Engineer: The target is a YrhB domain-containing protein from Streptomycetaceae, possibly just one domain of it: MISKERAVGLVESLLARERLTREEPVPELAVYRVEEHAVGWLVFWNSAEYARTHDLRDNLVGSGPYLVDRHDGSIHHVPATTMAEDWGELYLRQVRGGTASDPLVIALQELLRSSGTTAAMQYLRREAPLLGLQDVKVFVAAVSGGVRPPDELVSLTWKRDTCSRPDIETLTNPVA

The starting nanobody is: EVQLVESGGGLVQAGGSLRLSCVASGIRSISYFMAWYRQPPGNERDWVATILRDFPVYADSVKGRFTVSRDNAKNTLYLQMNSLEPEDTATYYCWDILYKIWGQGTLVTVSS

Modelled complex:
Amino acid sequence: MISKERAVGLVESLLARERLTREEPVPELAVYRVEEHAVGWLVFWNSAEYARTHDLRDNLVGSGPYLVDRHDGSIHHVPATTMAEDWGELYLRQVRGGTASDPLVIALQELLRSSGTTAAMQYLRREAPLLGLQDVKVFVAAVSGGVRPPDELVSLTWKRDTCSRPDIETLTNPVA
Amino acid sequence: EVQLVESGGGLVQAGGSLRLSCVASGIRSISYFMAWYRQPPGNERDWVATILRDFPVYADSVKGRFTVSRDNAKNTLYLQMNSLEPEDTATYYCWDILYKIWGQGTLVTVSS
Repeated sequence: MISKERAVGLVESLLARERLTREEPVPELAVYRVEEHAVGWLVFWNSAEYARTHDLRDNLVGSGPYLVDRHDGSIHHVPATTMAEDWGELYLRQVRGGTASDPLVIALQELLRSSGTTAAMQYLRREAPLLGLQDVKVFVAAVSGGVRPPDELVSLTWKRDTCSRPDIETLTNPVA
Repeated sequence: EVQLVESGGGLVQAGGSLRLSCVASGIRSISYFMAWYRQPPGNERDWVATILRDFPVYADSVKGRFTVSRDNAKNTLYLQMNSLEPEDTATYYCWDILYKIWGQGTLVTVSS
């Protein structure tokens, strides 16, 4: 379990490293807010001047927070526009991966347990409209049997509408 | 630590109503995938209702009498319990299905 203090330290180190490697002059960067979430710590940062003044003229546009995973300390950038949506669901699906972490699969398992196959199928048709009726049957049967649904069906459940959101970006070489 | 906190339990006469609330403590929001469970005295925890975004489902024993809902502005899960019966006496728990967090529970006692 990563502590709040450890999460802040990791991000502060990252910010210092990024400032030193930039080709352009950039203002000093600072963490100014930390929020706890079930998946980890959201660490908000901006220019040091903005952190002190909250003057919009000092605000670095597009500076979405870093998420530090609660369990393994991995660092992810959550774009500002993605923060406005169900980013926790996206994080579980995108970053933690696998069908066991997929919010759709979790919902179907709950419905299968609580209400049965018909409710699960109704929900899946609603949430994944690209699946045909036979696809829905196959998907729900797989989830009911504890088996991974076919990859092609899983791909169809990734509802990317016409308004694409930037993905959460996992940083592959964070500063220790 | 992230915790869910229920409130609104108490003593009520049969045929009465109560509204239970569940909020997250220490974080900004509960997930859109929430459930209510209850544990009658001396028994195991039983499922009551689930809400997946705006898709509610209910146990047969409470269907038509209980309503689960979520107020997005207040980030609060509710359970409206009407036409209460003595068999509804239990400690009621909220459960965040997505993040796997239990609440502490709130006691509901329905007297005849």

How does it sit?

Analyst: Every structure and change in binding here is a prediction, not a measurement. Numbering runs sequentially along each chain, without an antibody scheme.

The binder's CDR2 lies against target helices. Its L52, F55 and V57 gather around target L111, while R53 and D54 form salt bridges and T50 hydrogen-bonds to target E110. CDR1 reaches the target strand at E35 to H37, as well as D86, E89 and P103. In CDR3, I97 meets target E110, and L98 and Y99 lean on target L92. This design is our first baseline.

Engineer: What happens with L52F and V57A together?

Analyst: The pair is predicted to be very harmful. Binder L52 originally nestles among target A107, L111 and Y123, and V57 also touches L111. The candidate has no reliable pose, so its contacts are unknown. A phenyl ring may crowd the site, but the two effects can't be separated.

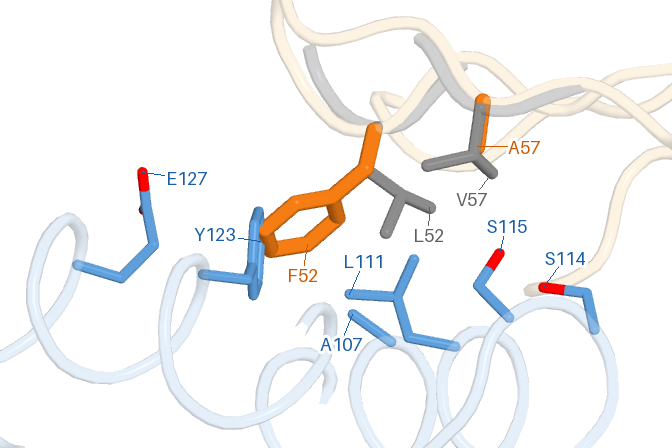
L52F and V57A laid onto the baseline pose near target A107, L111 and Y123, with old side chains gray, new ones orange and target residues blue. The close-ups each come from a single predicted structure, whose polar contacts are dashed; a bond that most other predictions lack is treated as absent in the text.

Engineer: How about Y32H with L52V?

Analyst: These mutations are predicted to be harmless but bring no gain, so the baseline stays. Binder H32 hydrogen-bonds to target D86, where tyrosine simply rested. V52 keeps leucine's partners, target A107, L111 and Y123, suggesting that a smaller branched side chain is enough.

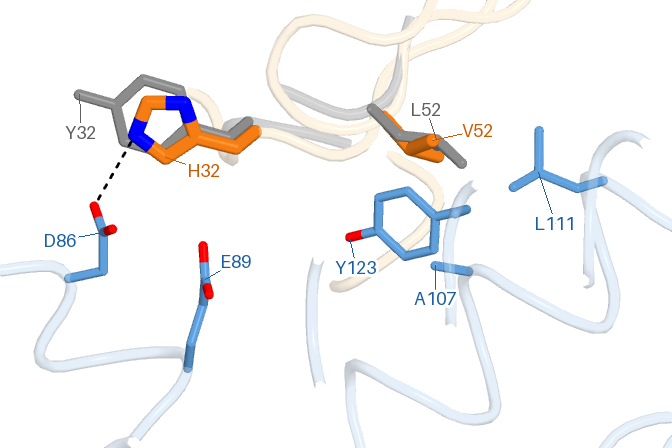
Y32H and L52V with target D86, A107, L111 and Y123.

Engineer: And Y32I with L52G?

Analyst: The modelled interface deteriorates. Binder I32 still rests on target D86, but G52 only grazes target Y123 and E127. The pose shifts, and binder D54 loses its salt bridge to target R126. Removing leucine plausibly leaves a hydrophobic gap, though Y32I may contribute.

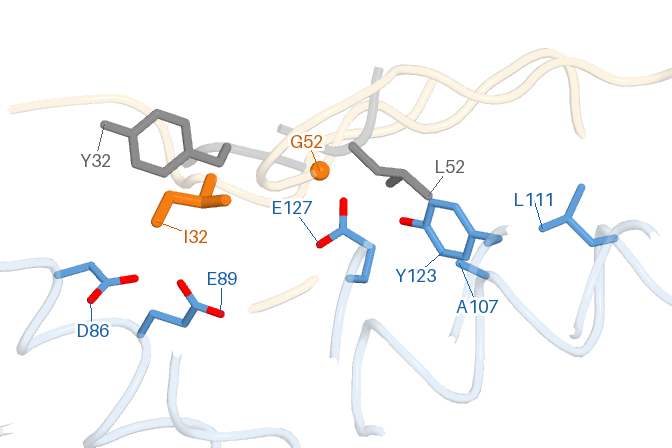
Y32I and L52G with target D86, A107, L111, Y123 and E127.

Engineer: What do L52Y and R53K do?

Analyst: They are expected to reduce affinity sharply. No dependable pose shows what replaces leucine's packing or binder R53's salt bridges to target D86, E89 and E127. Tyrosine may be too bulky, and lysine, although still positive, lacks arginine's broad hydrogen-bonding end.

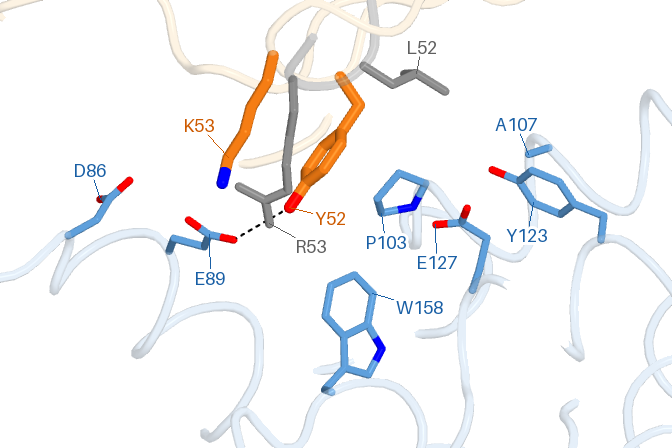
L52Y and R53K with target D86, E89, A107, Y123 and E127.

Engineer: What about F55P alone?

Analyst: It is predicted to diminish binding greatly. Binder F55 lies against target L111, Y123 and R126, whereas the proline candidate can't be placed with confidence. Proline removes the aromatic surface and restricts the backbone, and either could upset CDR2.

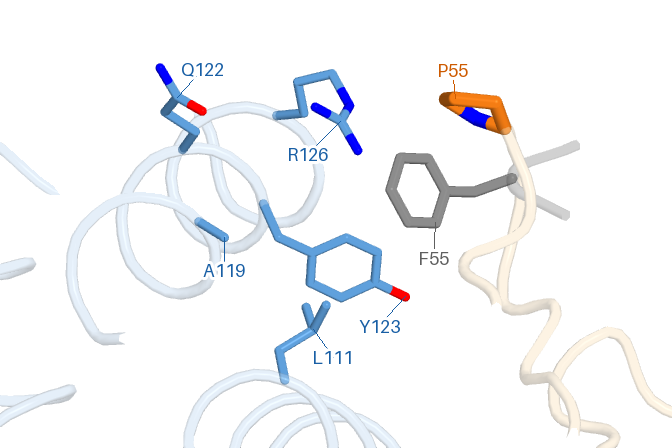
F55P with target L111, Y123 and R126.

Engineer: And L52Y, leaving R53 as it is?

Analyst: This too is predicted to be very harmful, again without a trustworthy pose. Tyrosine therefore does the damage even without R53K. Taken with the phenylalanine candidate, that suggests leucine's niche between target A107, L111 and Y123 is too tight for an aromatic ring.

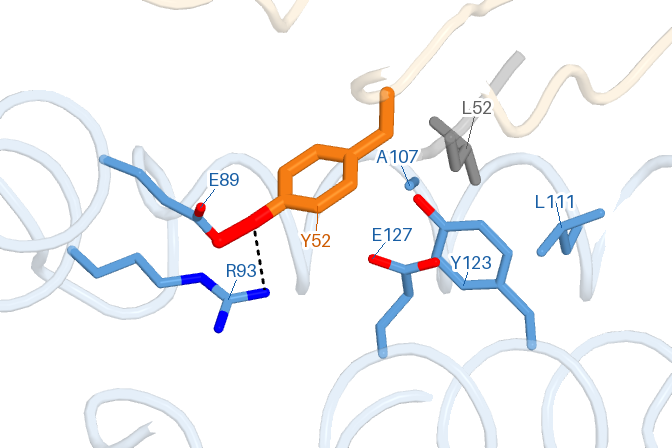
L52Y with target A107, L111, Y123 and E127.

Engineer: In CDR3, what does L98G do?

Analyst: It is expected to reduce affinity substantially. Binder L98 contacts target E89, L92 and P103, and with glycine the binder's placement becomes uncertain. Lost hydrophobic packing is a likely cause, perhaps along with a floppier loop.

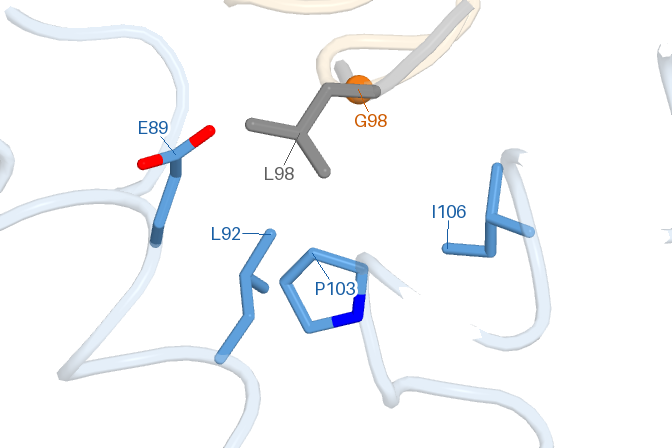
L98G laid onto the baseline pose near target E89, L92, P103 and I106.

Engineer: How does R28T with L52I fare?

Analyst: The modelled interface improves, and this candidate becomes the baseline. Binder R28 rested on target E35, whereas T28 hydrogen-bonds to the backbone of E36 and touches H37. Binder I52 retains target A107, L111 and Y123 and adds E110. Nearby, binder R53 gains a hydrogen bond to target Y123, while binder F55 lets go of that ring and V57 eases off target L111. Both mutations could improve the fit, so neither gets sole credit.

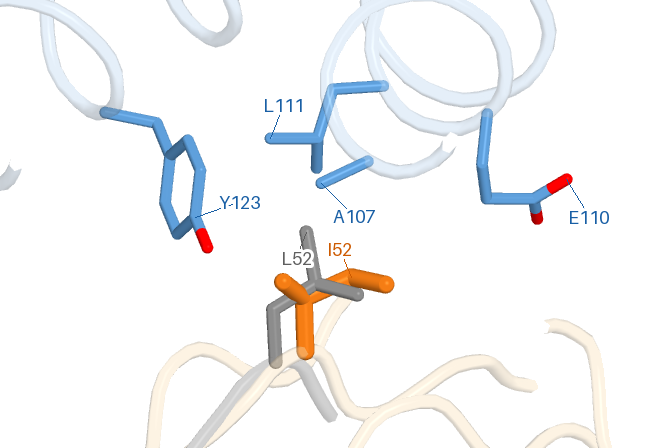
L52I with target A107, E110, L111 and Y123.

Engineer: From that baseline, what does D54T do?

Analyst: It is predicted to diminish binding markedly. Binder D54 forms a salt bridge with target R126, which threonine hardly reaches. A neutral hydroxyl apparently can't stand in for the negative charge.

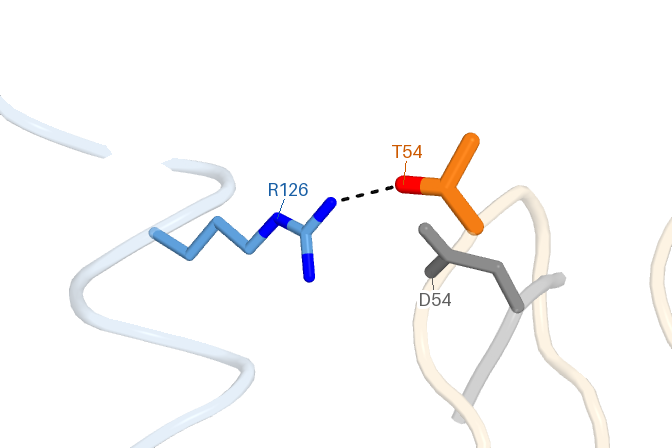
D54T with target R126.

Engineer: What about I52E?

Analyst: That mutation is predicted to be severely harmful. Isoleucine's contacts with target A107, E110, L111 and Y123 give way to an unresolved pose. Glutamate would put a charge in a largely nonpolar niche beside acidic E110, which is probably costly.

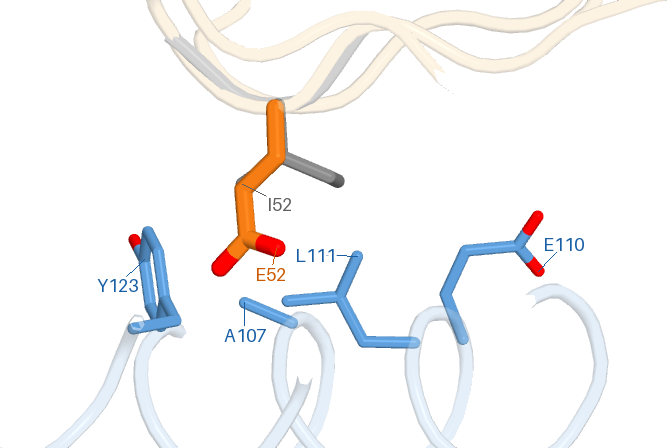
I52E laid onto the baseline pose near target A107, E110, L111 and Y123.

Engineer: And R53G with D54I?

Analyst: Expected affinity falls steeply, and no convincing pose emerges. In the baseline, binder R53 pairs with target E89 and E127 and hydrogen-bonds to Y123, while binder D54 pairs with target R126. Neither replacement can form a salt bridge, a plausible explanation, though each one's share is unknown.

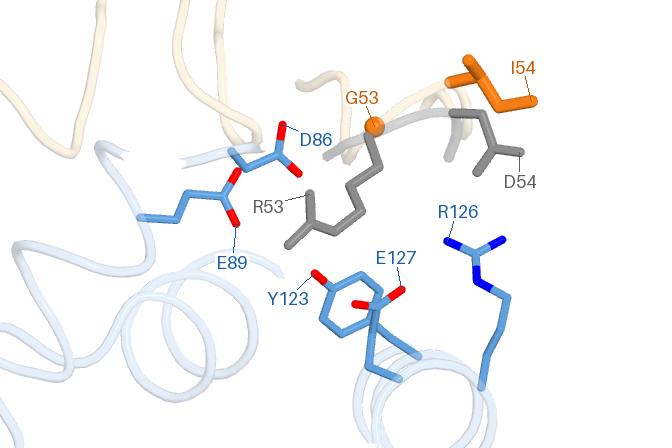
R53G and D54I laid onto the baseline pose near target E89, Y123, R126 and E127.

Engineer: What comes of F33W with V57M?

Analyst: The modelled interface deteriorates badly. Binder F33 rests on target P103 and A107, while tryptophan hydrogen-bonds to E89 and meets R93, P103 and L104. Binder M57 reaches target L111 and Y123, where valine made only glancing contact with L111. The pose shifts, however, and binder T50 loses its hydrogen bond to target E110, as binder E1 does its salt bridge to target R70. The larger side chains may gain local contacts at the expense of the overall fit.

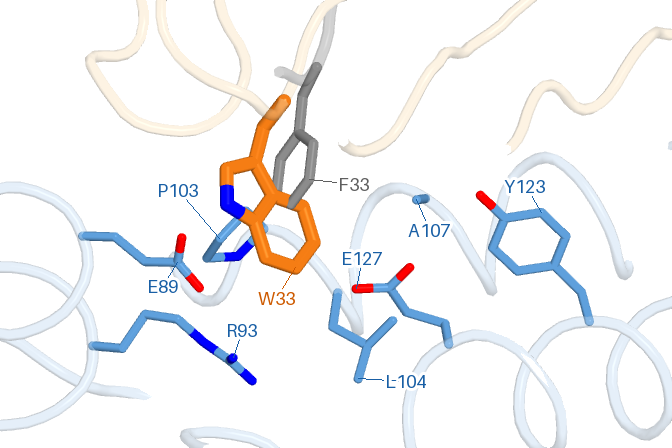
F33W with target E89, R93, P103, L104 and A107.

Engineer: What does Y32R change?

Analyst: It is predicted to be harmless, with no clear benefit, and isn't carried forward. Tyrosine's packing against target D86 becomes a salt bridge, while binder E1 loses its bridge to target R70. Those changes may offset each other.

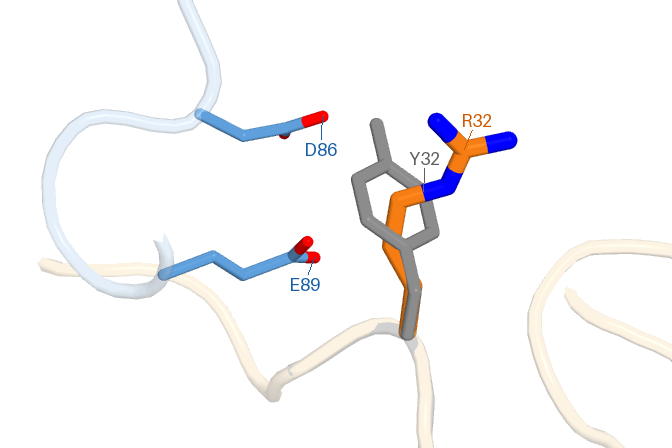
Y32R with target D86 and E89.

Engineer: How about V57S?

Analyst: It is expected to enhance affinity and joins the baseline. Valine only skims target L111, S114 and S115, but serine sits against S114 and hydrogen-bonds to it. A small hydroxyl seems to suit this polar end of the helix. Binder F55 also trades target L111 and A119 for Y123 and R126, so some benefit may be indirect.

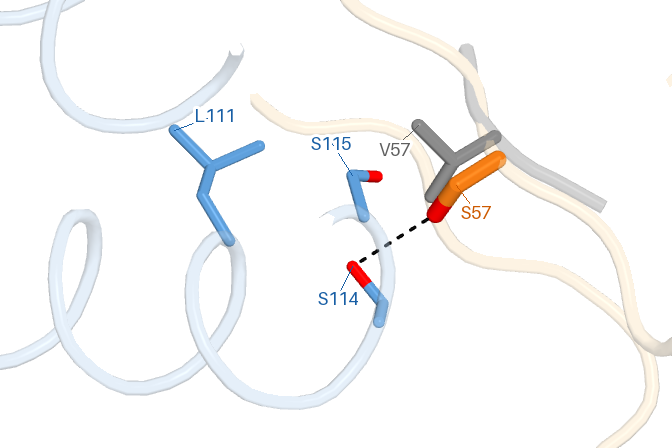
V57S with target L111, S114 and S115.

Engineer: And L98I?

Analyst: It is predicted to diminish binding greatly. Leucine touches target L92 and P103, whereas isoleucine keeps P103 but exchanges L92 for I106. Binder S57 also loses its packing on target S114. Branching nearer the backbone may keep isoleucine from reaching L92, although these modest changes don't fully explain so large a loss.

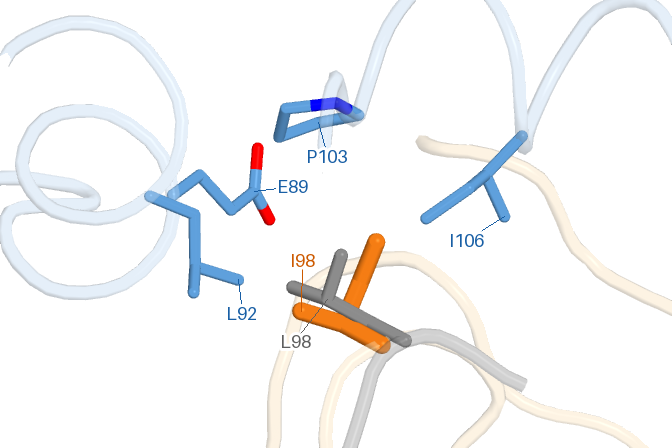
L98I with target L92, P103 and I106.

Engineer: What happens with F33T and F55Q?

Analyst: Together they are predicted to be very harmful, so the baseline stands. Binder F33 covers target P103 and A107, and binder F55 covers target Y123 and R126. The candidate has no reliable pose. Polar replacements probably sacrifice that aromatic packing, but neither mutation is isolated.

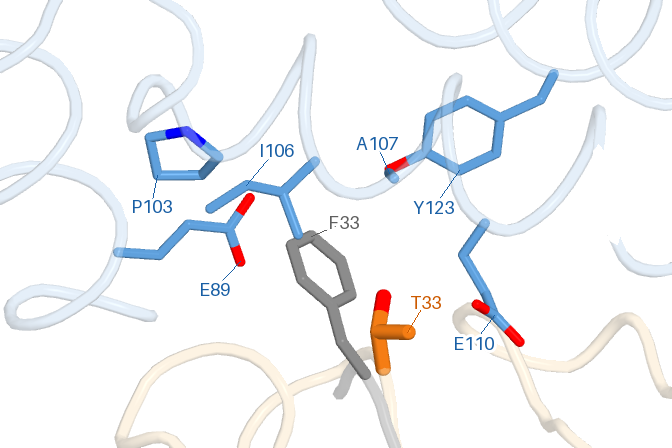
F33T laid onto the baseline pose near target E89, P103 and A107.

Engineer: Which design comes out best overall?

Analyst: The one carrying R28T, L52I and V57S. Its interface is confidently modelled, and it is predicted to bind far better than the start. Its sequence is: EVQLVESGGGLVQAGGSLRLSCVASGITSISYFMAWYRQPPGNERDWVATIIRDFPSYADSVKGRFTVSRDNAKNTLYLQMNSLEPEDTATYYCWDILYKIWGQGTLVTVSS

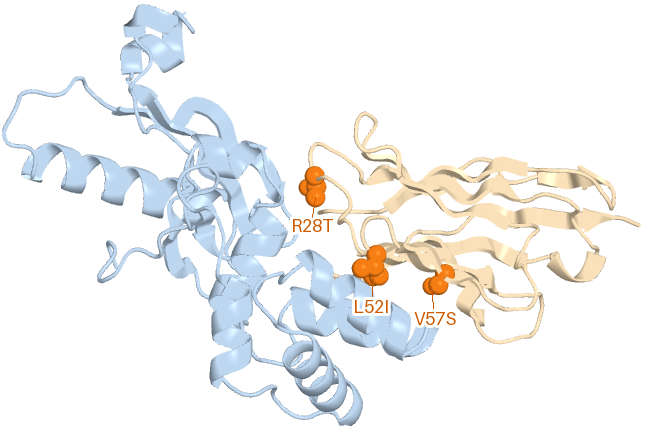
The final complex, with the target pale blue, the binder pale orange and the side chains from R28T, L52I and V57S as orange spheres.

Engineer: So what does this target want from a binder?

Analyst: The predictions favor a branched aliphatic side chain at binder position 52, fitted among target A107, L111 and Y123. Beside it they favor complementary charges: binder R53 facing target D86, E89 and E127, and binder D54 facing target R126. They also favor keeping binder F33 and F55 for aromatic packing, and specifically leucine at 98 against target L92 and P103.

At the edges, small hydrogen-bonding residues do well: binder S57 at target S114, and possibly binder T28 at the target E36 backbone, though it only appears alongside I52. Binder position 32 seems tolerant, with no evident reward for a polar bond to target D86.

The predictions argue against aromatic rings, glutamate or probably glycine at 52, proline at 55, glycine or isoleucine at 98, stripping CDR2 of its charges, and enlarging 33 and 57 together.